Designing a minibinder for an AraC effector-binding domain

A tryptophan on one of the target's helices is the landmark of this site, offering a broad aromatic face with loops rich in glycine, alanine and proline nearby. The target is an AraC effector-binding domain-containing protein from Streptosporangiales, and the sequence shown may be just one domain of it.

Target sequence: MIIVDRPELLVVGHVVRTTNAAEADPARAQLPALWARAGAPGAFAHVPGRADENVYAVLTDYESDHNGAYTQIVGVAVHTAARLPEGMVAVRVPGVPSMHLEVRGPLPQTLIEAWQYLWKHTESGTAPARAFTTDVEVHHPAGADLYVAVRPSYAEPQSS

Starting binder, 69 residues: RRLEEEIRELLEEMWEELQEVFEYTDEQEERIEKLMEAIVESGMSREEARREFASALMAIALTAVPFPR

A model of the two together, with the target as the first chain:
Amino acid sequence: MIIVDRPELLVVGHVVRTTNAAEADPARAQLPALWARAGAPGAFAHVPGRADENVYAVLTDYESDHNGAYTQIVGVAVHTAARLPEGMVAVRVPGVPSMHLEVRGPLPQTLIEAWQYLWKHTESGTAPARAFTTDVEVHHPAGADLYVAVRPSYAEPQSS
Amino acid sequence: RRLEEEIRELLEEMWEELQEVFEYTDEQEERIEKLMEAIVESGMSREEARREFASALMAIALTAVPFPR
């Protein structure tokens, strides 16, 4: 797991607002339906100016930490935010220092394991603390890439 | 027709390739089969079909299991 500077992105897609607690309850979970919309026929057929063929999950607008509400978009990257298809939103994904994990092997299980690994190490202090600003999952045919924003280490070095 | 058969063959090959990376439940596989038929019958081009199916295969893999982030 390494720290990288992720480039800025524009993502167009479908959106929900949720909590981890709500997602643990099948009666309240919204993310399965969000992904189902992204997998429906013609889901992104009318999105002009796609930058690549990847599918993006963007987690942003965190209320607080992992206990608070957050917004998730599932969508595609575009060069410019043009006229949006009905029911979609555009989100500007800032380029911020992020922990990068390559996700390989059987999906979705390895993605679940990557998030668990990240939780373990950020909570134990063996990895930088999460910023809870904007996180990105990049999905492609070979697997996924996880980018989780980190707090800057502002223990300012003292040179004397 | 001939285009439809070419698209069907493409989508079947793509599905075989992605199954090496993504694990699908029986319910998800049924959804994928219905999606494949819809794309074949839609009249979209080969390039549009490839693109649509690839995106959908990745998204469908994530529909069954919410997990905390």
């Amino acid at each position: 797991m390494i720290i990288v500077d992720r480039p800025e992105l524009l993502v167009v897609g479908h959106v929900v607002r949720t909590t981890n607690a709500a997602e643990a309850d099948p009666a309240r979970a919204q993310l399965p339906a969000l992904w189902a919309r992204a997998g429906a026929p013609g889901a992104f057929a009318h999105v002009p100016g796609r930058a690549d063929e990847n599918v993006y999950a963007v987690l942003t607008d965190y209320e607080s930490d992992h206990n608070g509400a957050y917004t998730q978009i599932v969508g595609v990257a575009v060069h410019t935010a043009a006229r949006l298809p009905e029911g979609m939103v555009a989100v500007r994904v800032p380029g911020v220092p992020s922990m990068h994990l390559e996700v390989r092997g059987p999906l979705p299980q390895t993605l679940i394991e990557a998030w668990q690994y990240l939780w373990k190490h950020t909570e134990s202090g063996t990895a930088p603390a999460r910023a809870f600003t904007t996180d990105v999952e990049v999905h492609h045919p070979a697997g996924a890439d996880l980018y989780v924003a980190v707090r800057p280490s502002y223990a300012e070095p003292q040179s004397s | 027709r001939r285009l439809e058969e070419e698209i069907r063959e493409l989508l079947e090959e793509m599905w075989e390739e992605l199954q090496e990376v993504f694990e699908y439940t029986d319910e998800q596989e049924e959804r994928i089969e219905k999606l494949m038929e819809a794309i074949v019958e839609s009249g979209m081009s080969r390039e549009e079909a490839r693109r649509e199916f690839a995106s959908a295969l990745m998204a469908i893999a994530l529909t069954a299991v919410p997990f905390p982030r």

Every structure and binding outcome here comes from computer models of the complex, and none is measured. The binder lays its third helix across target W35, and also reaches the target with its second helix, the loop after its first helix, and its tail. Each design edits the best binder so far, called the parent, and edits always refer to binder residues.

Design 1. Up, down or flat: where does E52T send predicted binding? Prediction: down, a long way. In the parent, binder E52 reaches from the third helix to a target loop, resting against G42 and hydrogen bonding to the backbone of G42 and A43. Threonine only grazes target G42 and A45, and those bonds are gone. A short, branched side chain with a hydroxyl is probably a poor substitute for a carboxylate at this stretch of backbone.

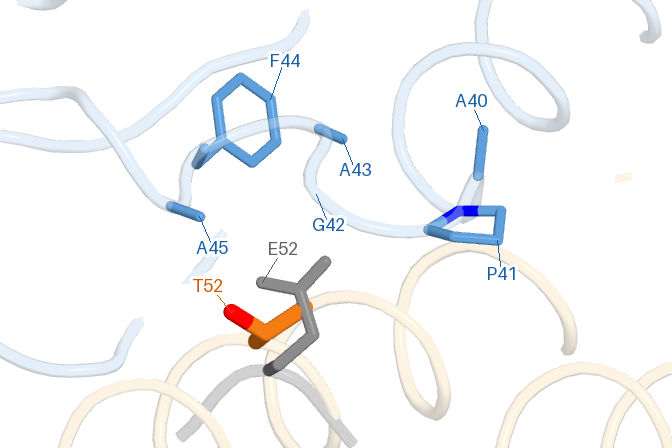
E52T beside target G42, A43 and A45, with the old side chain in gray, the new one in orange and target residues in blue. Here and below, any dashes link polar atoms that lie close in one sampled model; some don't hold up in repeat predictions, and the text doesn't count them.

Design 2. Is E23L/R51Q/A61Q/F67L likely to strengthen binding in the model? Prediction: no, it probably weakens it greatly. The model cannot place this binder reliably, so we have only the old contacts to consider. Binder E23 lies against target P106 and shares a backbone hydrogen bond with L107, while binder R51 sits by the like-charged target R50. Binder A61 skims target P108, and binder F67 nestles among target L111, I112 and W115. Crowding at 61 or losing the ring at 67 could matter, but neither is isolated.

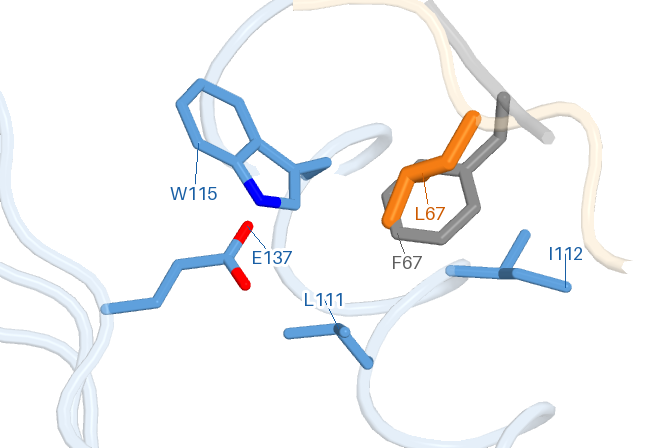
F67L with target L111, I112 and W115.

Design 3. Is the effect of L35F/M58V/L62R/V65K on predicted affinity positive, negative or null? Prediction: strongly negative. Some contacts are added: binder F35 touches target A40 as well as P41, binder V58 adds target V55, and binder K65 hydrogen bonds to target Q109. But binder R62 keeps only W35, where leucine also met target P108 and H139. Binder F22 gains neighbors, while binder V21 and E23 lose their backbone bonds to target L107. Those lost bonds, or a charge in a largely nonpolar spot, may outweigh the additions.

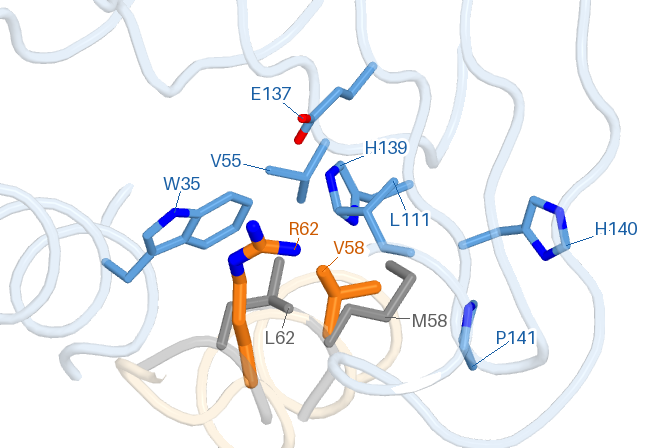
M58V and L62R with target W35, V55, H139 and P141.

Design 4. Does A56K make this a weaker binder in the model? Prediction: yes, far weaker. Binder A56, on the third helix, sits against target G39, and with lysine there the complex has no dependable arrangement. Alanine facing glycine lets two backbones come very close, so a long, charged side chain probably has nowhere to go.

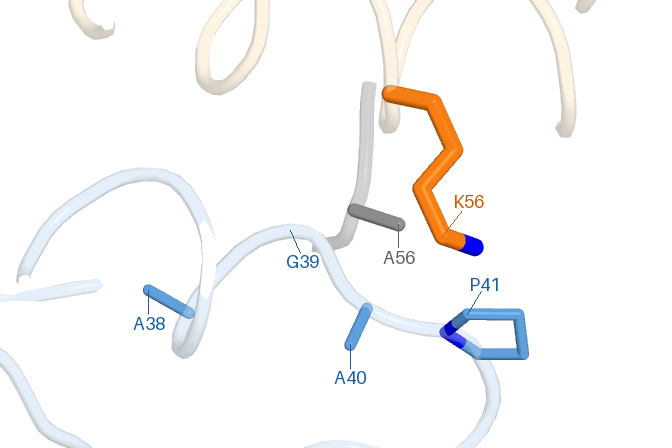
A56K next to target A38, G39 and A40.

Design 5. Imagine a binder that differs from the parent only by R50K/M58F/L62Y/P68L. How does its expected affinity compare? Prediction: much lower. In the parent, binder R50 forms a salt bridge with target E53, and binder M58 lies along target H139, H140 and P141. Binder L62 meets target W35, P108 and H139, and binder P68 touches target N20 and W119. The new binding geometry is uncertain. Two aromatic rings a helical turn apart might crowd the interface, but we cannot blame any one edit.

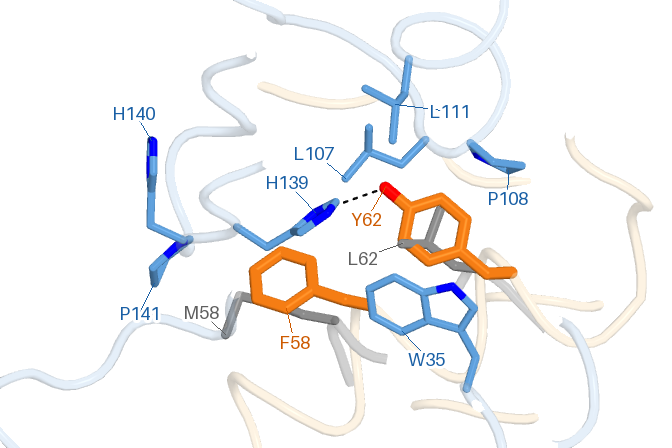
M58F and L62Y with target W35, P108, H139 and P141.

Design 6. Gain, loss or no change in predicted binding from F22D/R50D/P66A/P68F? Prediction: a large loss. No trustworthy complex emerges. Aspartate replaces the ring of binder F22, which covers target L107 and P141, and another reverses the charge of binder R50, the partner of target E53. The tail also gives up its prolines, which touch target P32, N20 and W119. Any of these changes could plausibly contribute.

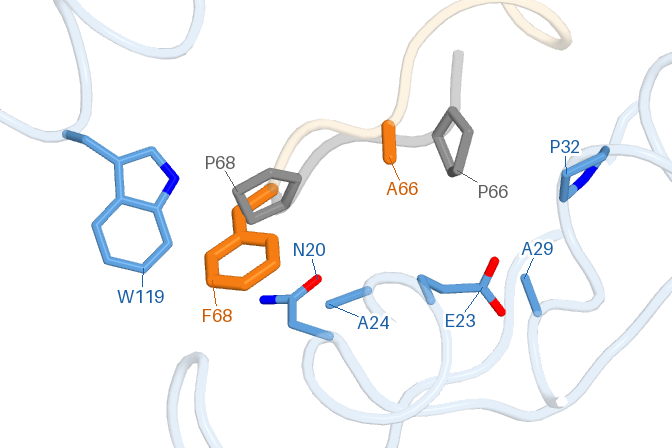
P68F and P66A with target N20, P32 and W119.

Design 7. Does E52D move predicted binding up, down or not at all? Prediction: up. Binder D52 still rests against target G42 and bonds to its backbone, though the bond to A43 does not appear in this model. On the second helix, binder A38 now meets target P41. Unlike threonine, aspartate keeps the carboxylate, and being shorter than glutamate it may let the binder settle closer to the loop. E52D is carried forward into the new parent.

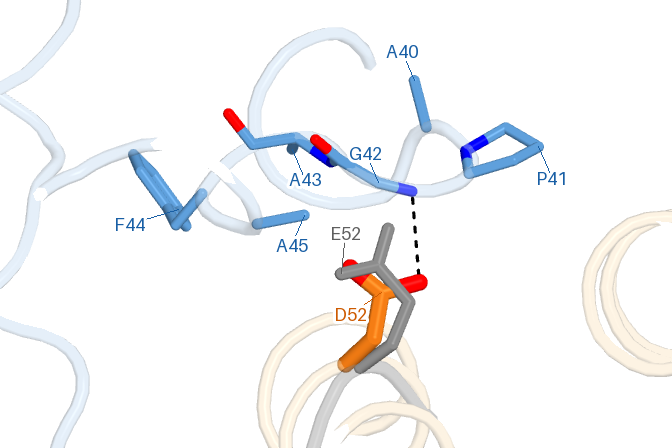
E52D beside target P41, G42 and A43.

Design 8. Should we expect E23V/L35A/A54R/L62Y to strengthen binding? Prediction: yes, likely. Binder A54 has no lasting target contact, whereas R54 forms a salt bridge with target E53, bonds to its backbone and leans on P141. Binder Y62 keeps the leucine's contacts with target W35, P108, L111 and H139, and adds a hydrogen bond to H139. Binder V23 gives up target P106 but retains the backbone bond to L107. Binder A35 still touches target P41, now joined by binder I39, and binder M58 reaches target V55.

The new polar bonds are an attractive explanation, though the credit belongs to the group. Notice that L62Y also appears in design 5, with different companions and the opposite result. All four edits pass into the new parent.

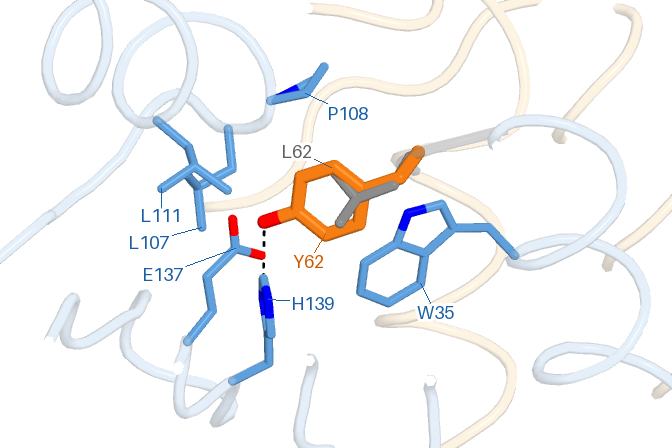
L62Y with target W35, P108, L111 and H139.

Design 9. Positive, negative or null: what is the computed effect of P68L on affinity? Prediction: roughly null. Binder P68 touches target N20 and W119, while leucine keeps N20 and trades W119 for E23 and A24. Nearby, binder V65 picks up target P108 and I112 as binder P66 leaves target E23 and P32. The tail seems to swap one set of contacts for a comparable one, and the parent stays.

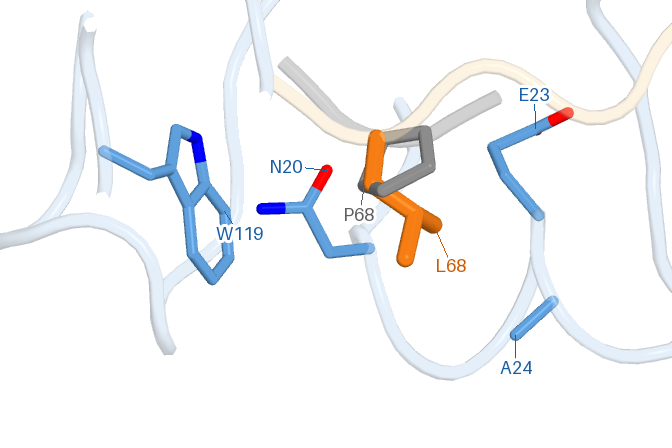
P68L with target N20, E23, A24 and W119.

Design 10. Is a binder carrying T63A predicted to be weaker? Prediction: yes, weaker. Position 63 lies just past the binder's third helix, and alanine touches target W35 and A36 just as threonine does. Binder V21 even gains contact with target L107, so the contacts do not explain the decline. Threonine may fill the space better or help finish the helix.

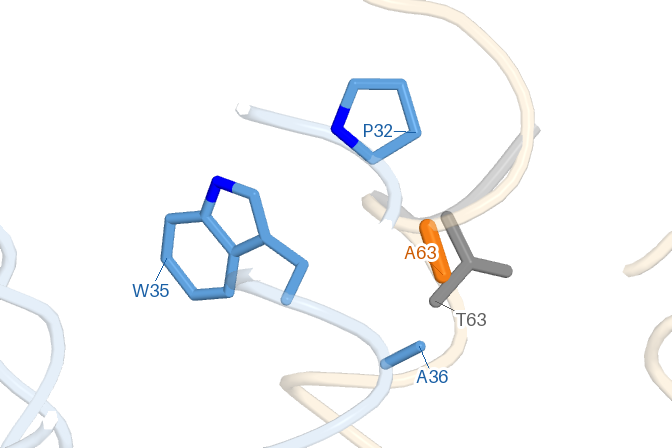
T63A against target W35 and A36.

Design 11. Picture the parent with L18M/R31Q/F67M/P68L and nothing else changed. How does its modelled affinity compare? Prediction: about the same. Binder M18 touches target P141 as leucine does, and binder Q31 drops the arginine's faint contact with target A36. Binder M67 leaves the phenylalanine's place among target L111, I112 and W115, merely brushing E23, L31 and Y70. Binder L68 is loosely held too, and binder P66 loses its contacts while V65 gains target I112. So much lost packing at so little cost suggests that these tail contacts contribute modestly. We keep the parent.

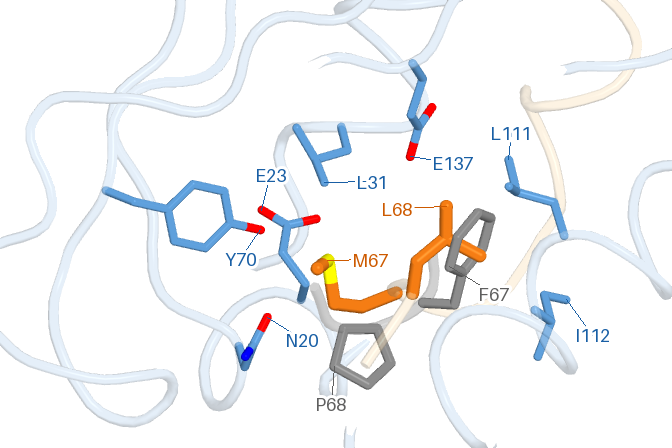
F67M and P68L with target N20, E23, L31, Y70, L111 and I112.

Design 12. Does the model give a gain, a loss or no change for F22V? Prediction: a large loss. Binder F22, just after the first helix, spans target L107 and P141. Valine reaches only L107, and binder M58 also loses P141, although binder V21 gains contact with L107. The large ring probably ties these target loops to the binder in a way a small side chain cannot. That is consistent with design 6, where aspartate replaces it.

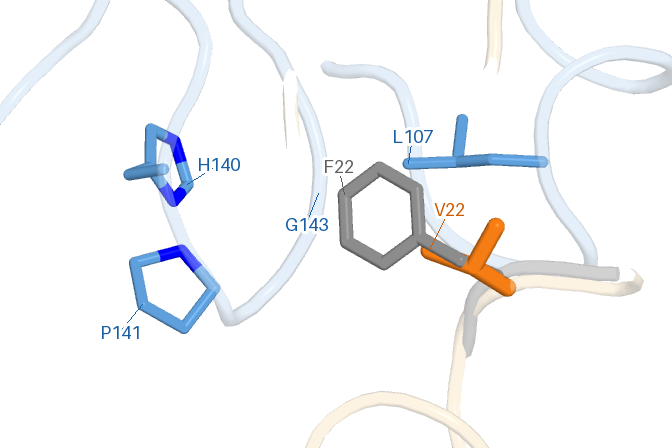
F22V with target L107 and P141.

Design 13. Up, down or flat for predicted binding with P66G? Prediction: essentially flat. Binder P66 rests on target E23 and P32, which glycine hardly reaches, and binder V21 adds contact with target L107. Removing both a ring and its backbone stiffness has little effect, which again suggests a forgiving tail. The parent is unchanged.

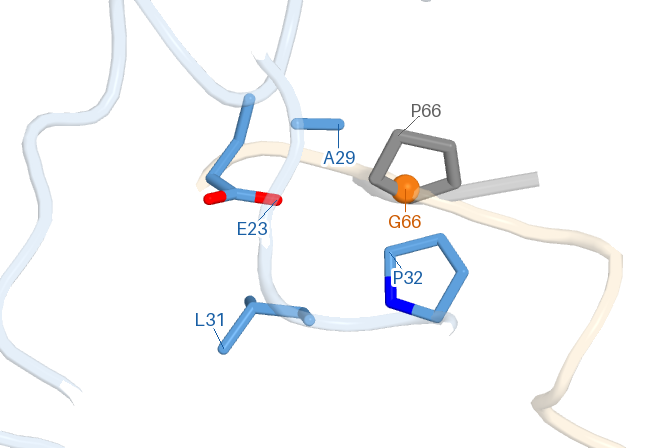
P66G near target E23 and P32.

Design 14. Is V21P/R54E/S55Y/A59V expected to strengthen binding? Prediction: no, it probably weakens it severely. The model finds no convincing placement. Binder V21 shares a backbone bond with target L107, and proline has no amide hydrogen to donate. Glutamate at binder position 54 would face the like-charged target E53. Binder S55, lightly touching target F44, R50, E53 and V55, becomes much bulkier, and binder A59 grows against target W35 and A38. These are all suspects, and this design cannot separate them.

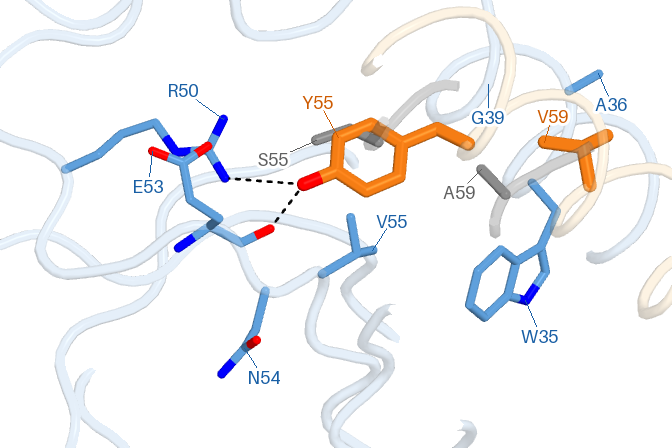
S55Y and A59V with target W35, R50, E53 and V55.

Design 15. Is the modelled effect of A61V on affinity positive, negative or null? Prediction: strongly negative. Binder A61 makes only glancing contact with target P108, yet valine leaves the complex without a reliable structure. That contact alone does not explain so large an effect. A branched side chain may crowd its surroundings or unsettle the third helix. Design 2 also enlarges this residue and fares poorly.

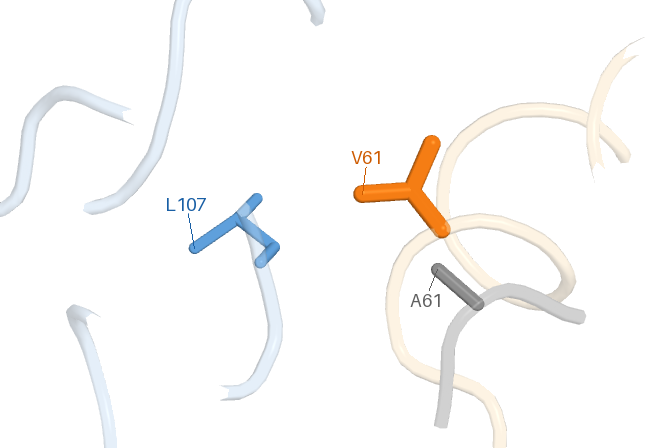
A61V near target L107.

Design 16. Does A59Y weaken the binder's computed hold on the target? Prediction: yes, by a wide margin. Binder A59 tucks against target W35 and A38, and with tyrosine the model cannot settle on a binding position. Aromatic rings often pair well, but here the tryptophan apparently leaves room for little more than a methyl group. The result with A59V in design 14 fits that reading.

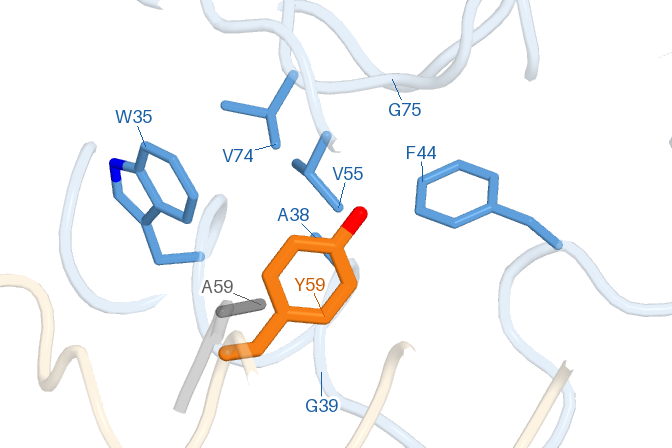
A59Y with target W35, A38 and G39.

Design 17. Imagine changing the parent only by V21E. How does the expected affinity compare? Prediction: far lower. Binder V21, at the end of the first helix, touches target A142 and makes its backbone bond with L107. Glutamate loses that bond and only skims target G105, P106, P141 and A142. These residues offer no positive charge, so the carboxylate probably keeps this part of the binder from seating closely.

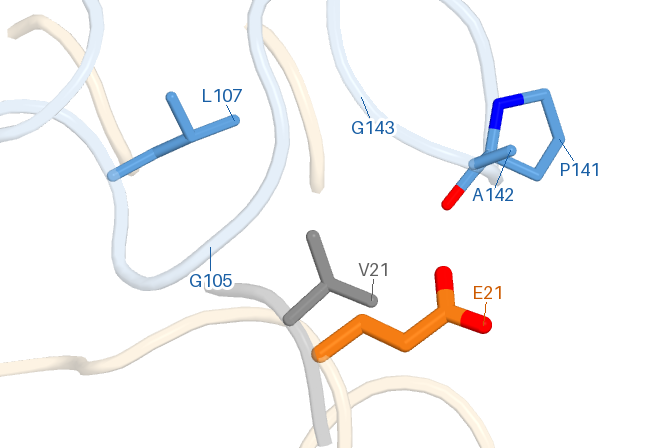
V21E with target G105, L107, P141 and A142.

The best binder overall is design 8, which carries E23V/L35A/E52D/A54R/L62Y relative to the start. It is predicted to bind far better than the starting binder, and its interface is modelled with confidence.

Final sequence: RRLEEEIRELLEEMWEELQEVFVYTDEQEERIEKAMEAIVESGMSREEARRDFRSALMAIAYTAVPFPR

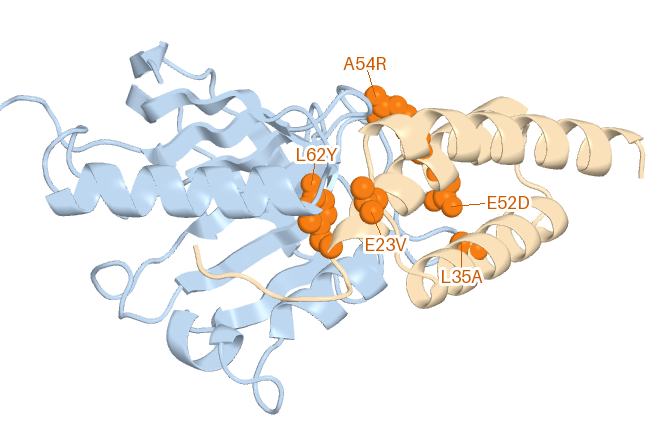
The final complex, with the target in pale blue, the binder in pale orange and side chains that differ from the start as orange spheres.

What does this target want from a binder? The predictions favor a closely fitting third helix, with alanine at binder position 56 against target G39, at 59 against W35 and A38, and at 61 near P108. Threonine is favored over alanine at 63. At binder position 52 they favor a carboxylate, preferably aspartate, for the target backbone around G42. They also support R54 toward target E53 and Y62 toward W35 and H139, though only as part of a combined change.

Around the end of the first helix, the predictions favor nonpolar V21 and aromatic F22, with binder positions 21 and 23 bonding to the backbone of target L107. Tail positions 66 to 68 appear more tolerant. The changes to avoid, on this computed evidence, are added bulk at the three alanines, a negative charge at 21, a smaller side chain at 22 and loss of the carboxylate at 52.